The target is the cullin neddylation domain-containing protein from Digenea, possibly one domain of the full protein. The binder is an antibody Fv, a heavy-chain and a light-chain variable domain.

Target sequence: MPLTPENQVQSITVKESEPERQETRARADENRRYVIEATIVRVMKARKTLGHGQLVVEVIEQLKSRFVPTPVMIKQRIESLIEREFLARMEDDRRVYRYLA

Starting design: VH: DVQLQESGPSLVKPSQTLSLTCSVTGDSILSRSWSWIRKFPGNRLEYMGYVSYDGSVYYNPSLKSRISITRDTSKNQYYLDLNSVTTEDTATYYCANVAGIYWGQGTLVTVSA VL: DIVLTQSPATLSVTPGNSVSLSCRASQSIFFFLHWYQQKSHESPRLLIKFIDDALSGIPSRFSGSGSGTDFTLSINSVETEDFGMYFCQQGVSKPFTFGGGTKLEIK

Structure prediction before any mutation:
């Protein structure tokens, strides 16, 4: 699991305060959420329907060269996309998603 | 087919609560997430918030202490309550599903003494 | 909040000509840029979601392009029914925000 390098050596040219470091981590986490959501949308546009397990695998495969998202992060982003009606759960099997055109 | 219709007063006095109803036909209110969006004079649109299919809510932080969005599944309706209005809340109010596919016709609400 | 800046504010065009409308975001919104049309006395109509994914029933003369922070709505051979307001909307970062709009009017 790649950790945020909070304990890495600070830049010797500019010292960040603790509030500045927290803000930087928050922006990085926000950006990761956007990247995960964009990847989910791209996969689901192509697949039209896809089960949860397969979607998680495909998202991880597409993102692993940038960072490795956890299954929990991916599930949270799927739920956010369903809430915003970009995806829906299938009526007959709620572990399967479909892309809403 | 899915249709949405806003209803409520067209005139509200400052400091009162603006209350609107969106009636949904052609689909169950439980199957989608439903939003309120308003357009101010001068064509500025603001996303006010929504109630999700599971009943959870999202509110725009600019409105957080004043806004409430609720639903009544037996009537297939959802509601906007906006407390403590001022003349700056004068706008055309729209109900819509969160994806933005179905919209009501809009209702102009004027806040005036 | 993510600010969407649309330009120009007004576009005057003769029917049959083509136009491009710009939307620029204050920070990256990835693919989460949507385009709406609103004609006088009508409700907004979603035209295109996720930059370039036109909804069913939207005429093919409408297309979207762009990435990251810089997005374009193109209308090839504008028809008289196309005049009205056009808004971009970002759906990635809460609060969701709209651009200030471009008015497309007859020249």

The antibody's residues are numbered sequentially along each chain, not by an antibody scheme. Everything below, complexes and binding outcomes alike, is predicted by computer modelling and not measured in a laboratory.

The modelled site combines a helix running from Arg27 to Lys45, a short stretch from Leu81 to Phe86, and the chain end at Tyr99, Leu100 and Ala101. It mixes acids (Glu30, Glu37, Glu83, Glu85), bases (Arg27, Lys45, Arg84) and greasy or aromatic surface (Tyr34, Ala38, Val41, Phe86). In the starting model, the heavy-chain faces mostly Glu83 and Glu85, while the light-chain covers the helix and the chain end.

## Variant 1: heavy-chain 33 and 99, light-chain 30

What if heavy-chain Ser33Asn (CDR-H1) + Ala99Gly (CDR-H3) joins light-chain Phe30Val (CDR-L1)? Predicted binding is essentially unchanged, and the starting design remains the running best. Asn33 keeps its side-chain hydrogen bond to the backbone of Glu83 and its backbone hydrogen bond to Glu85, which it now also touches. Gly99 swaps a side-chain contact with Glu85 for a backbone hydrogen bond. Val30 still meets Tyr34 but loses Val35, and heavy-chain Arg32 loses its salt bridge with Glu85. Gains and losses may simply offset.

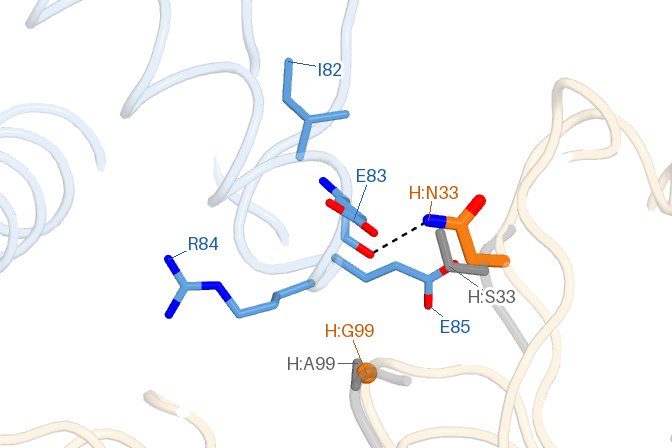
Heavy-chain Ser33Asn and Ala99Gly near target Ile82, Glu83, Arg84 and Glu85, with old side chains gray, new ones orange and target residues blue. The close-ups each come from a single predicted structure, whose polar contacts are dashed; some don't hold up in repeat predictions, and the text doesn't count them.

## Variant 2: heavy-chain 99, light-chain 30 and 53

Would heavy-chain Ala99Gly + light-chain Phe30Val do differently alongside light-chain Asp53Glu, in CDR-L2? Computed binding goes up plainly, and all three edits are carried forward. Asp53 touches Lys45 and hydrogen-bonds to Tyr99; Glu53 keeps that bond and adds a salt bridge with Lys45. The longer acid probably reaches the lysine more easily. Gly99 again makes a backbone hydrogen bond to Glu85, while Val30 leaves Tyr34 and Val35 for Ala38. The gain belongs to the group, since no edit is tested alone.

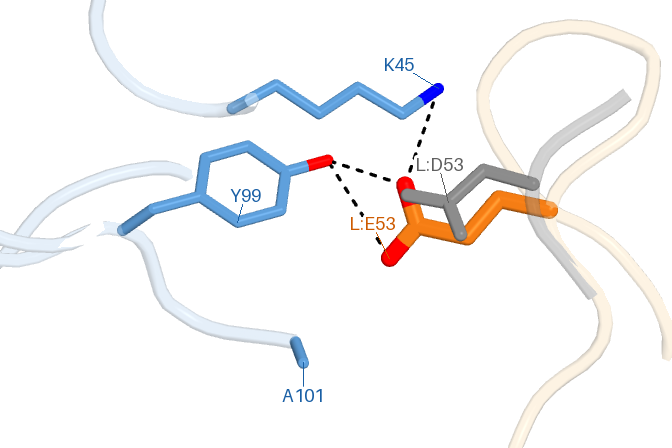
Light-chain Asp53Glu near target Lys45, Tyr99 and Ala101.

## Variant 3: heavy-chain 99, light-chain 31 and 32

Can CDR-H3 take heavy-chain Gly99Pro while CDR-L1 takes light-chain Phe31Glu + Phe32Tyr? Predicted affinity falls sharply, so the running best stands. The model finds no trustworthy arrangement, leaving only the old contacts to read. Gly99 had a backbone hydrogen bond to Glu85; Phe31 met Ala38, Val41 and Arg42; Phe32 met Glu37, Ala38, Val41 and Phe86. A charged glutamate is probably a poor replacement for Phe31 against Ala38 and Val41, though the three edits cannot be separated.

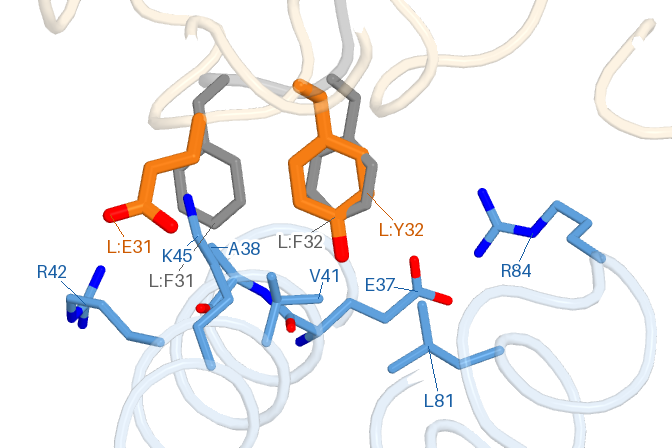
Light-chain Phe32Tyr and Phe31Glu near target Glu37, Ala38, Val41, Arg42, Lys45, Leu81 and Arg84.

## Variant 4: light-chain 34, 50 and 53

What does the light-chain make of His34Gln (CDR-L1) + Phe50Tyr + Glu53His (both CDR-L2)? Predicted binding is reduced, and none of the three is kept. Tyr50 actually looks richer: it holds Val41, Phe86 and Tyr99 and adds hydrogen bonds to the backbone of Phe86 and Leu100. Gln34, however, nearly loses Phe86, and His53 gives up Lys45 and Tyr99 for Ala101. Losing glutamate's negative charge beside Lys45 may be part of the cost.

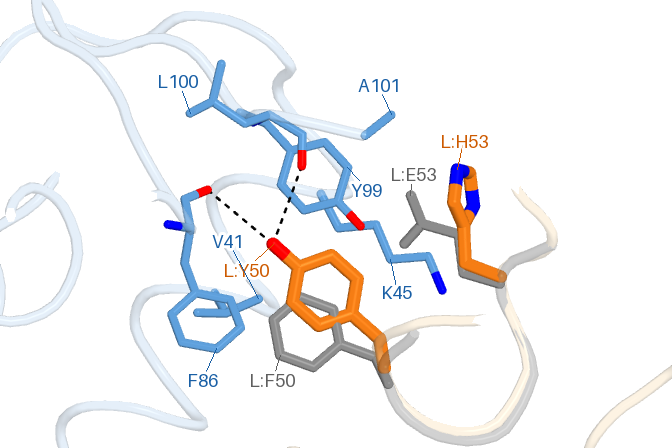
Light-chain Phe50Tyr and Glu53His near target Val41, Lys45, Phe86, Tyr99, Leu100 and Ala101.

## Variant 5: heavy-chain 53, light-chain 30 and 52

How does the design respond to heavy-chain Tyr53Leu (CDR-H2) with light-chain Val30Arg (CDR-L1) + Asp52Ile (CDR-L2)? Computed binding goes down a long way; the running best is unchanged. No reliable complex emerges. Beforehand, Tyr53 lay against Ile82 and Glu83, Val30 against Ala38, and Asp52 formed a salt bridge with Lys45. Isoleucine has no charge with which to keep that bridge, a likely contributor, but the blame stays shared.

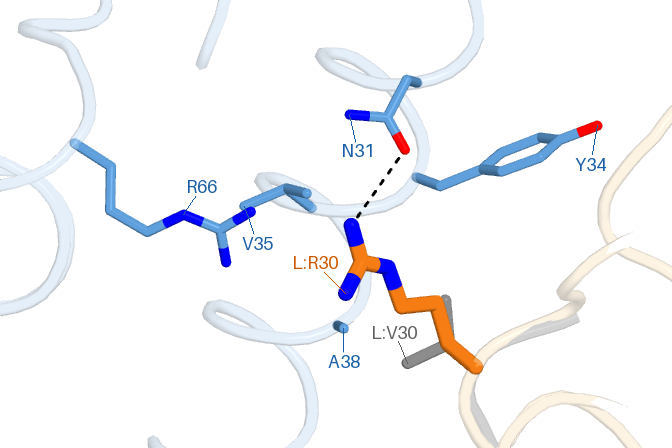
Light-chain Val30Arg near target Asn31, Tyr34, Val35, Ala38 and Arg66.

## Variant 6: heavy-chain 52, light-chain 30 and 52

Does a different trio, heavy-chain Ser52His (CDR-H2) with light-chain Val30Pro + Asp52Val, fare any differently? Predicted affinity decreases greatly, and the edits are dropped. Again the modelled complex is too uncertain to read. Ser52 had touched Glu83, Val30 had touched Ala38, and Asp52 had paired with Lys45. Valine, like isoleucine, cannot replace the acid's charge, which may matter. Yet positions 30 and 52 of the light-chain changed together both times, so their effects remain tangled.

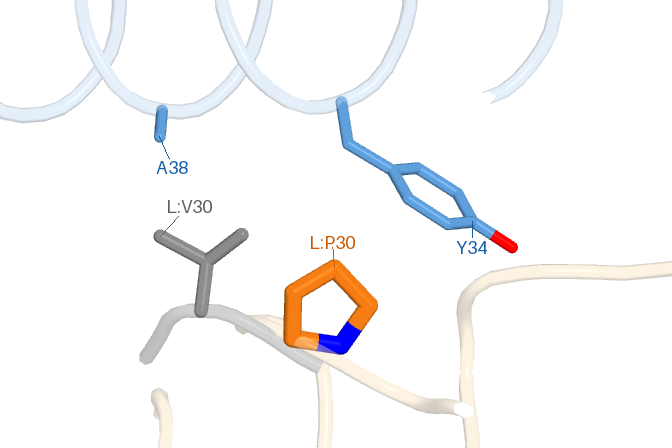
Light-chain Val30Pro near target Tyr34 and Ala38.

## Variant 7: heavy-chain 33 and 52

With the light-chain left alone, what do heavy-chain Ser33Asn + Ser52Arg do? Predicted binding is reduced, so both serines stay. Asn33 preserves both hydrogen bonds, to the backbone of Glu83 and from its own backbone to Glu85. Arg52 gains a salt bridge with Glu83, just as opposite charges suggest. Nearby, Tyr53 loses Ile82, but the contacts don't clearly explain the drop. A new salt bridge is no guarantee of a better prediction.

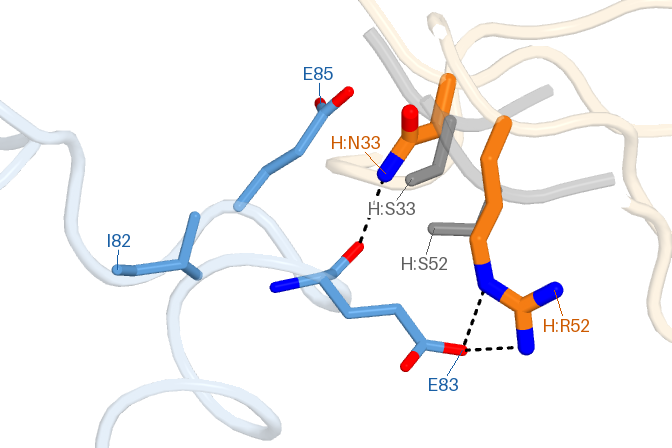
Heavy-chain Ser33Asn and Ser52Arg near target Ile82, Glu83 and Glu85.

## Variant 8: light-chain 32 and 92

Could larger side chains serve the light-chain, through Phe32Trp (CDR-L1) + Val92Met (CDR-L3)? Predicted affinity falls, and the running best holds. Trp32 keeps Glu37, Val41 and Phe86 and reaches Leu81, but loses Ala38. Met92 still meets Tyr34, as Val92 did, while neighboring Ser93 loses a hydrogen bond to Glu30. Tryptophan's extra bulk may suit this spot less well than phenylalanine, though Val92Met could share responsibility.

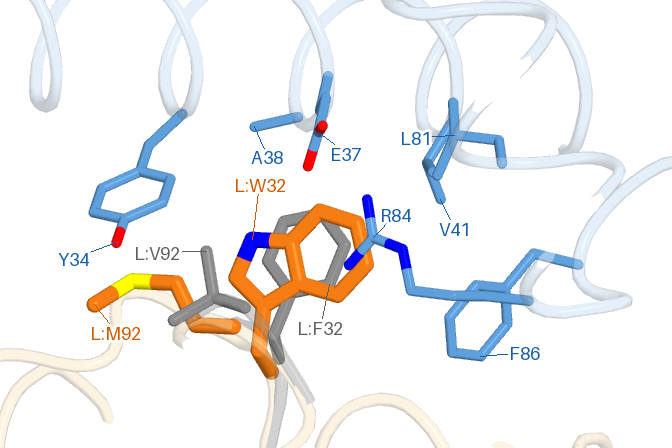
Light-chain Phe32Trp and Val92Met near target Tyr34, Glu37, Ala38, Val41, Leu81, Arg84 and Phe86.

## Variant 9: heavy-chain 33 and 98

What if charge enters the heavy-chain twice, as Ser33Arg in CDR-H1 + Val98Asp in CDR-H3? Computed binding goes down heavily, and neither edit survives. The pairing looks sensible on paper: Ser33 bonds with Glu83 and Glu85, and Val98 touches Arg84. Even so, the model offers no dependable pose. Arginine is far larger than serine and may not fit where Ser33 sits, but Val98Asp could be equally to blame.

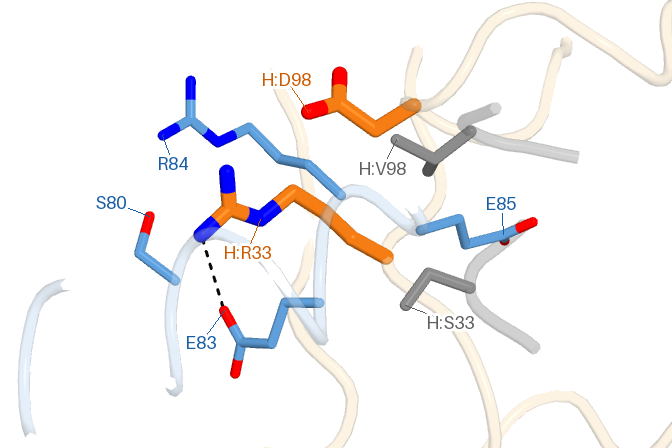
Heavy-chain Ser33Arg and Val98Asp near target Ser80, Glu83, Arg84 and Glu85.

## Variant 10: heavy-chain 33 and 53, light-chain 32

Is lysine easier to place, in heavy-chain Ser33Lys + Tyr53Met with light-chain Phe32His? Predicted binding is much reduced, and the running best remains. The complex is once more unresolved. The old residues had linked Ser33 to Glu83 and Glu85, Tyr53 to Ile82 and Glu83, and Phe32 to Glu37, Ala38, Val41 and Phe86. Histidine is more polar than phenylalanine and probably suits that last, largely greasy group less, but no single edit can be blamed.

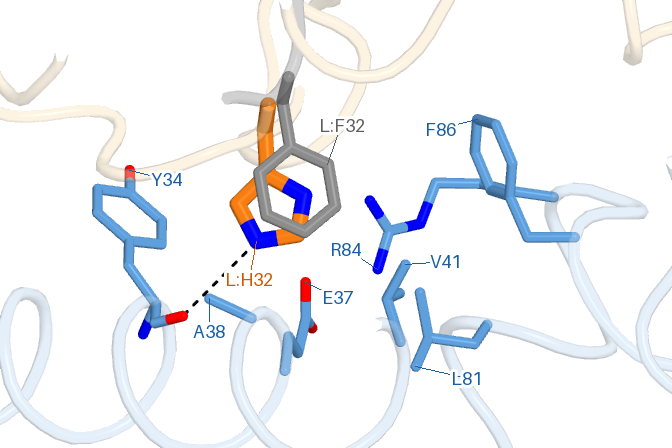
Light-chain Phe32His near target Tyr34, Glu37, Ala38, Val41, Leu81, Arg84 and Phe86.

## Variant 11: heavy-chain 32 and 33, light-chain 31

What follows from heavy-chain Arg32Lys + Ser33Asn, both in CDR-H1, with light-chain Phe31Ile in CDR-L1? Predicted affinity rises by a large margin, and all three edits join the running best. Lys32 still touches Glu85, and Asn33 retains both of serine's hydrogen bonds. Ile31 keeps Ala38 and Val41 while releasing Arg42; a greasy side chain plausibly suits those two neighbors. Heavy-chain Ser52 and Tyr53 also lose contacts, so the contact list does not explain so large a gain, nor say which edit brings it.

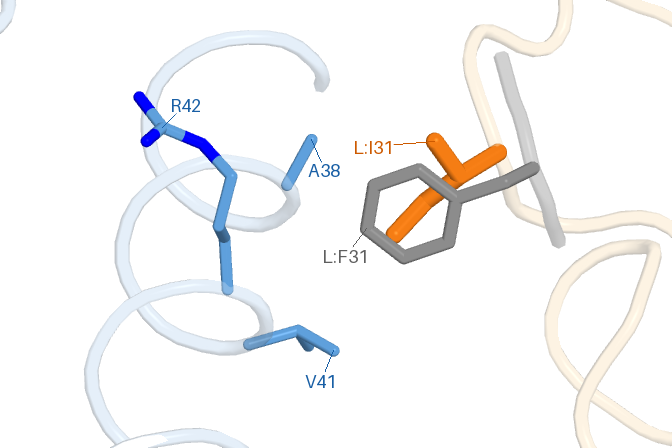
Light-chain Phe31Ile near target Ala38, Val41 and Arg42.

## Variant 12: heavy-chain 52, light-chain 28 and 96

How do heavy-chain Ser52Asn and light-chain Ser28Arg (CDR-L1) + Phe96Ala (CDR-L3) combine? Predicted binding is reduced, and the edits are set aside. Asn52 improves locally, turning a marginal contact with Glu83 into a hydrogen bond. Arg28 finds no lasting partner. Ala96 loses the contact Phe96 made with Arg84, probably because it is too small, and Lys32 also loses Glu85. The local gain at position 52 does not rescue the group.

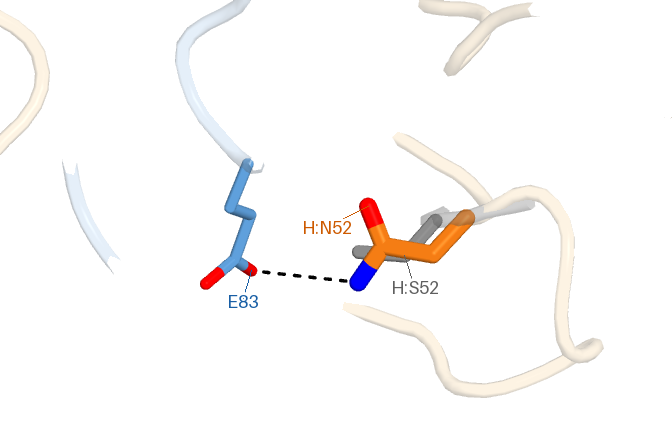
Heavy-chain Ser52Asn near target Glu83.

## Variant 13: heavy-chain 53, light-chain 93

Do heavy-chain Tyr53Ser and light-chain Ser93Ala, in CDR-H2 and CDR-L3, help or hurt? Predicted binding is plainly improved, and both edits are carried forward. By now Tyr53 has no steady target contact, and neither does Ser53. Ser93 had a hydrogen bond to Tyr34, whereas Ala93 only grazes Glu30 and Tyr34. On paper the interface loses something, so the contacts leave the improvement unexplained.

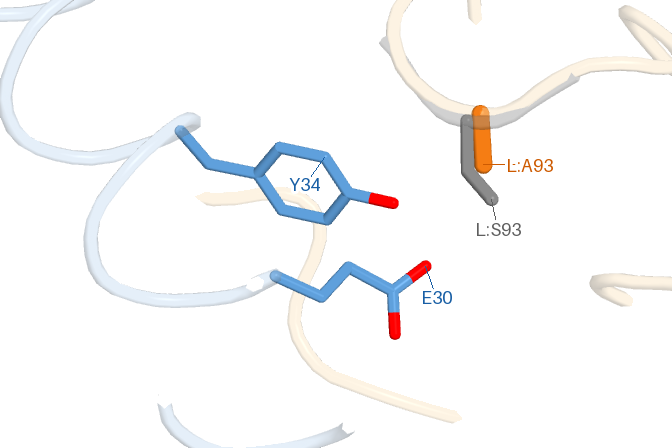
Light-chain Ser93Ala near target Glu30 and Tyr34.

## Variant 14: heavy-chain 33, light-chain 49 and 53

Can aromatic rings take over in heavy-chain Asn33His and light-chain Lys49Tyr (framework) + Glu53Phe (CDR-L2)? Computed binding goes down severely, leaving the running best in place. The model settles on no credible pose. What was at stake is clear: Asn33's bonds to Glu83 and Glu85, Lys49's hydrogen bond to the backbone of Leu100, and Glu53's links to Lys45 and Tyr99. Phenylalanine cannot form glutamate's salt bridge, one probable loss among several.

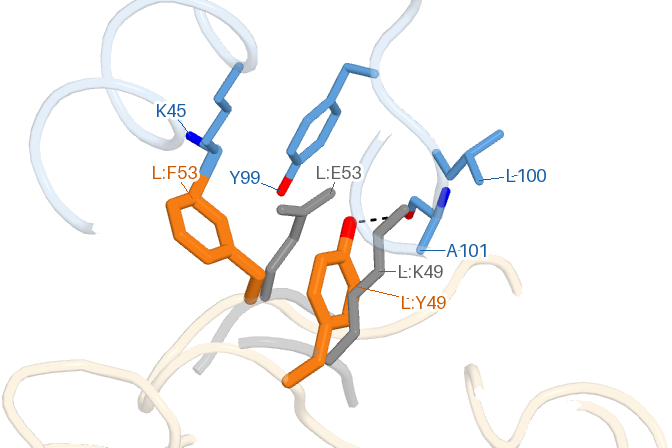
Light-chain Glu53Phe and Lys49Tyr near target Lys45, Tyr99, Leu100 and Ala101.

## Variant 15: heavy-chain 52 and 54, light-chain 51

Does arginine do better in this newer background, as heavy-chain Ser52Arg + Asp54Ser with light-chain Ile51Ala? Predicted affinity barely moves, and the running best is kept. Arg52 again gains a salt bridge with Glu83, where Ser52 made only marginal contact. Positions 54 and 51 have no steady target contact before or after. Light-chain Gln27 exchanges a hydrogen bond with the target's Arg27 for one with Glu30. The new bridge may cost about as much as it gives.

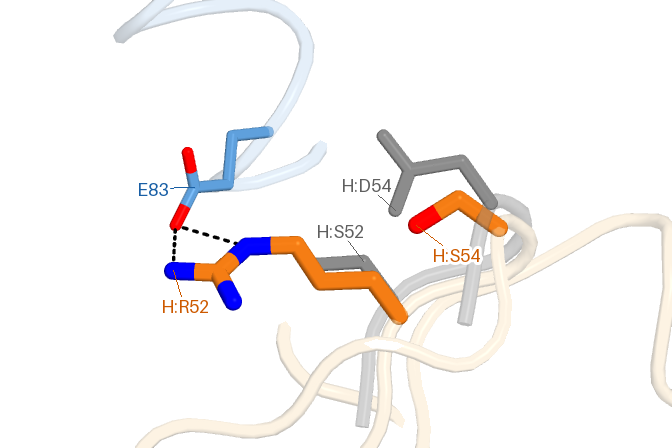
Heavy-chain Ser52Arg and Asp54Ser near target Glu83.

## Variant 16: heavy-chain 33, light-chain 50 and 91

What becomes of heavy-chain Asn33Lys with light-chain Phe50Pro (CDR-L2) + Gly91Asp (CDR-L3)? Predicted binding is greatly reduced, and nothing is adopted. This time the contacts can be read. Lys33 touches Glu83 but loses the side-chain hydrogen bond to its backbone. Pro50 keeps Val41 and Phe86 but not Tyr99, perhaps because it lacks an aromatic ring. Asp91 adds a salt bridge with Arg84, yet the total still falls, and the edits cannot be ranked.

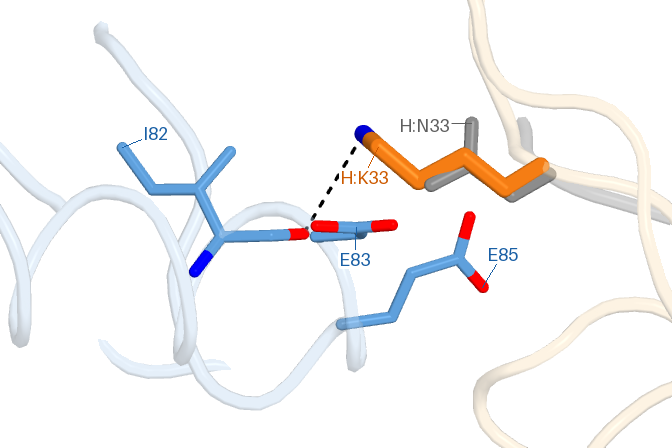
Heavy-chain Asn33Lys near target Ile82, Glu83 and Glu85.

## Variant 17: heavy-chain 30 and 54, light-chain 93

Is there room for heavy-chain Leu30Thr + Asp54Ser with light-chain Ala93Pro? Predicted affinity decreases, and the running best stands. Neither heavy-chain position has steady target contact, before or after. Pro93 settles more firmly against Tyr34 than Ala93 did, but Asp52 loses its salt bridge with Lys45 and Gln27 its hydrogen bond to Arg27. Losing that charge pair may contribute to the decline.

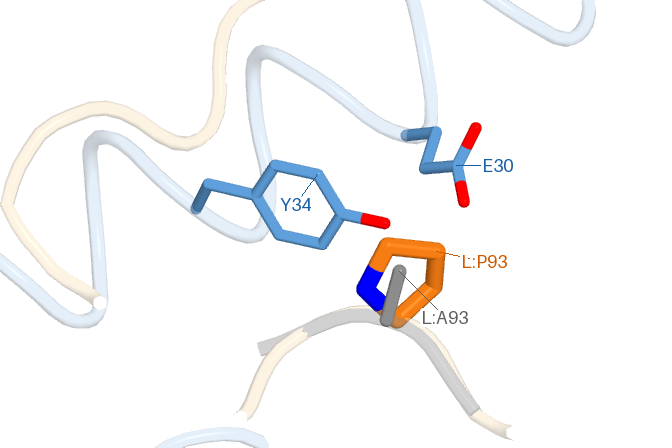
Light-chain Ala93Pro near target Glu30 and Tyr34.

## Variant 18: heavy-chain 52 and 57

And heavy-chain Ser52Arg + Val57Thr, both in CDR-H2? Predicted binding is virtually unchanged, so neither replaces the running best. Arg52 forms its salt bridge with Glu83 once more, and position 57 has no steady target contact with either residue. As before, the added charge pair brings no predicted benefit.

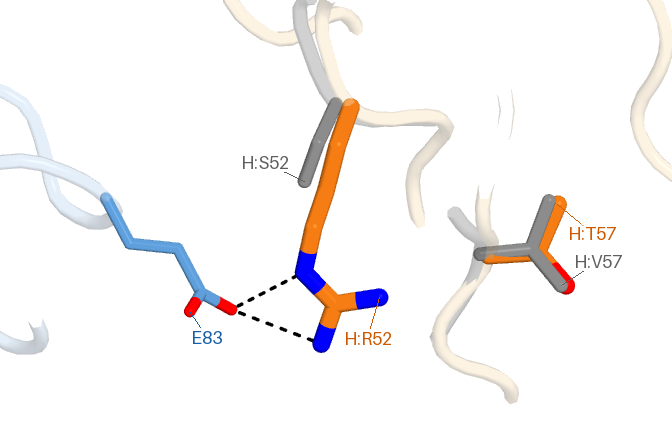
Heavy-chain Ser52Arg and Val57Thr near target Glu83.

## What this target wants from a binder

The overall best is the design from variant 13, with predicted binding far above the start. It carries heavy-chain Arg32Lys + Ser33Asn + Tyr53Ser + Ala99Gly and light-chain Phe30Val + Phe31Ile + Asp53Glu + Ser93Ala.

Final design: VH: DVQLQESGPSLVKPSQTLSLTCSVTGDSILSKNWSWIRKFPGNRLEYMGYVSSDGSVYYNPSLKSRISITRDTSKNQYYLDLNSVTTEDTATYYCANVGGIYWGQGTLVTVSA VL: DIVLTQSPATLSVTPGNSVSLSCRASQSIVIFLHWYQQKSHESPRLLIKFIDEALSGIPSRFSGSGSGTDFTLSINSVETEDFGMYFCQQGVAKPFTFGGGTKLEIK

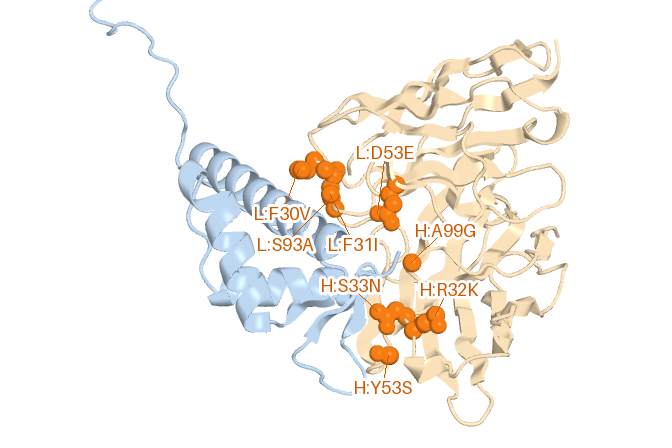
The whole final complex, with the target pale blue, the binder pale orange and the side chains that differ from the start as orange spheres.

The predictions favor a heavy-chain that meets Glu83 and Glu85 mainly through hydrogen bonds. Position 33 suits a small polar residue, serine or asparagine; arginine, lysine and histidine appear there only in groups that fare far worse. Glycine at 99 offers a backbone hydrogen bond to Glu85. Arginine at 52 repeatedly gains a salt bridge with Glu83 without a predicted gain in binding.

On the light-chain, greasy side chains at 31 and 32 suit Ala38 and Val41: isoleucine at 31 belongs to the largest improvement, and every replacement of Phe32 sits in a losing group. Acids at 52 and 53 suit Lys45, and every group that removes one does worse. Phe50, Lys49 and Phe96 also look worth keeping, for the chain end and Arg84.

These lessons keep their doubt, because every variant combines edits. What the predictions advise against is bulk or charge at heavy-chain 33, loss of the acids facing Lys45, and trust in a new contact as proof of improvement.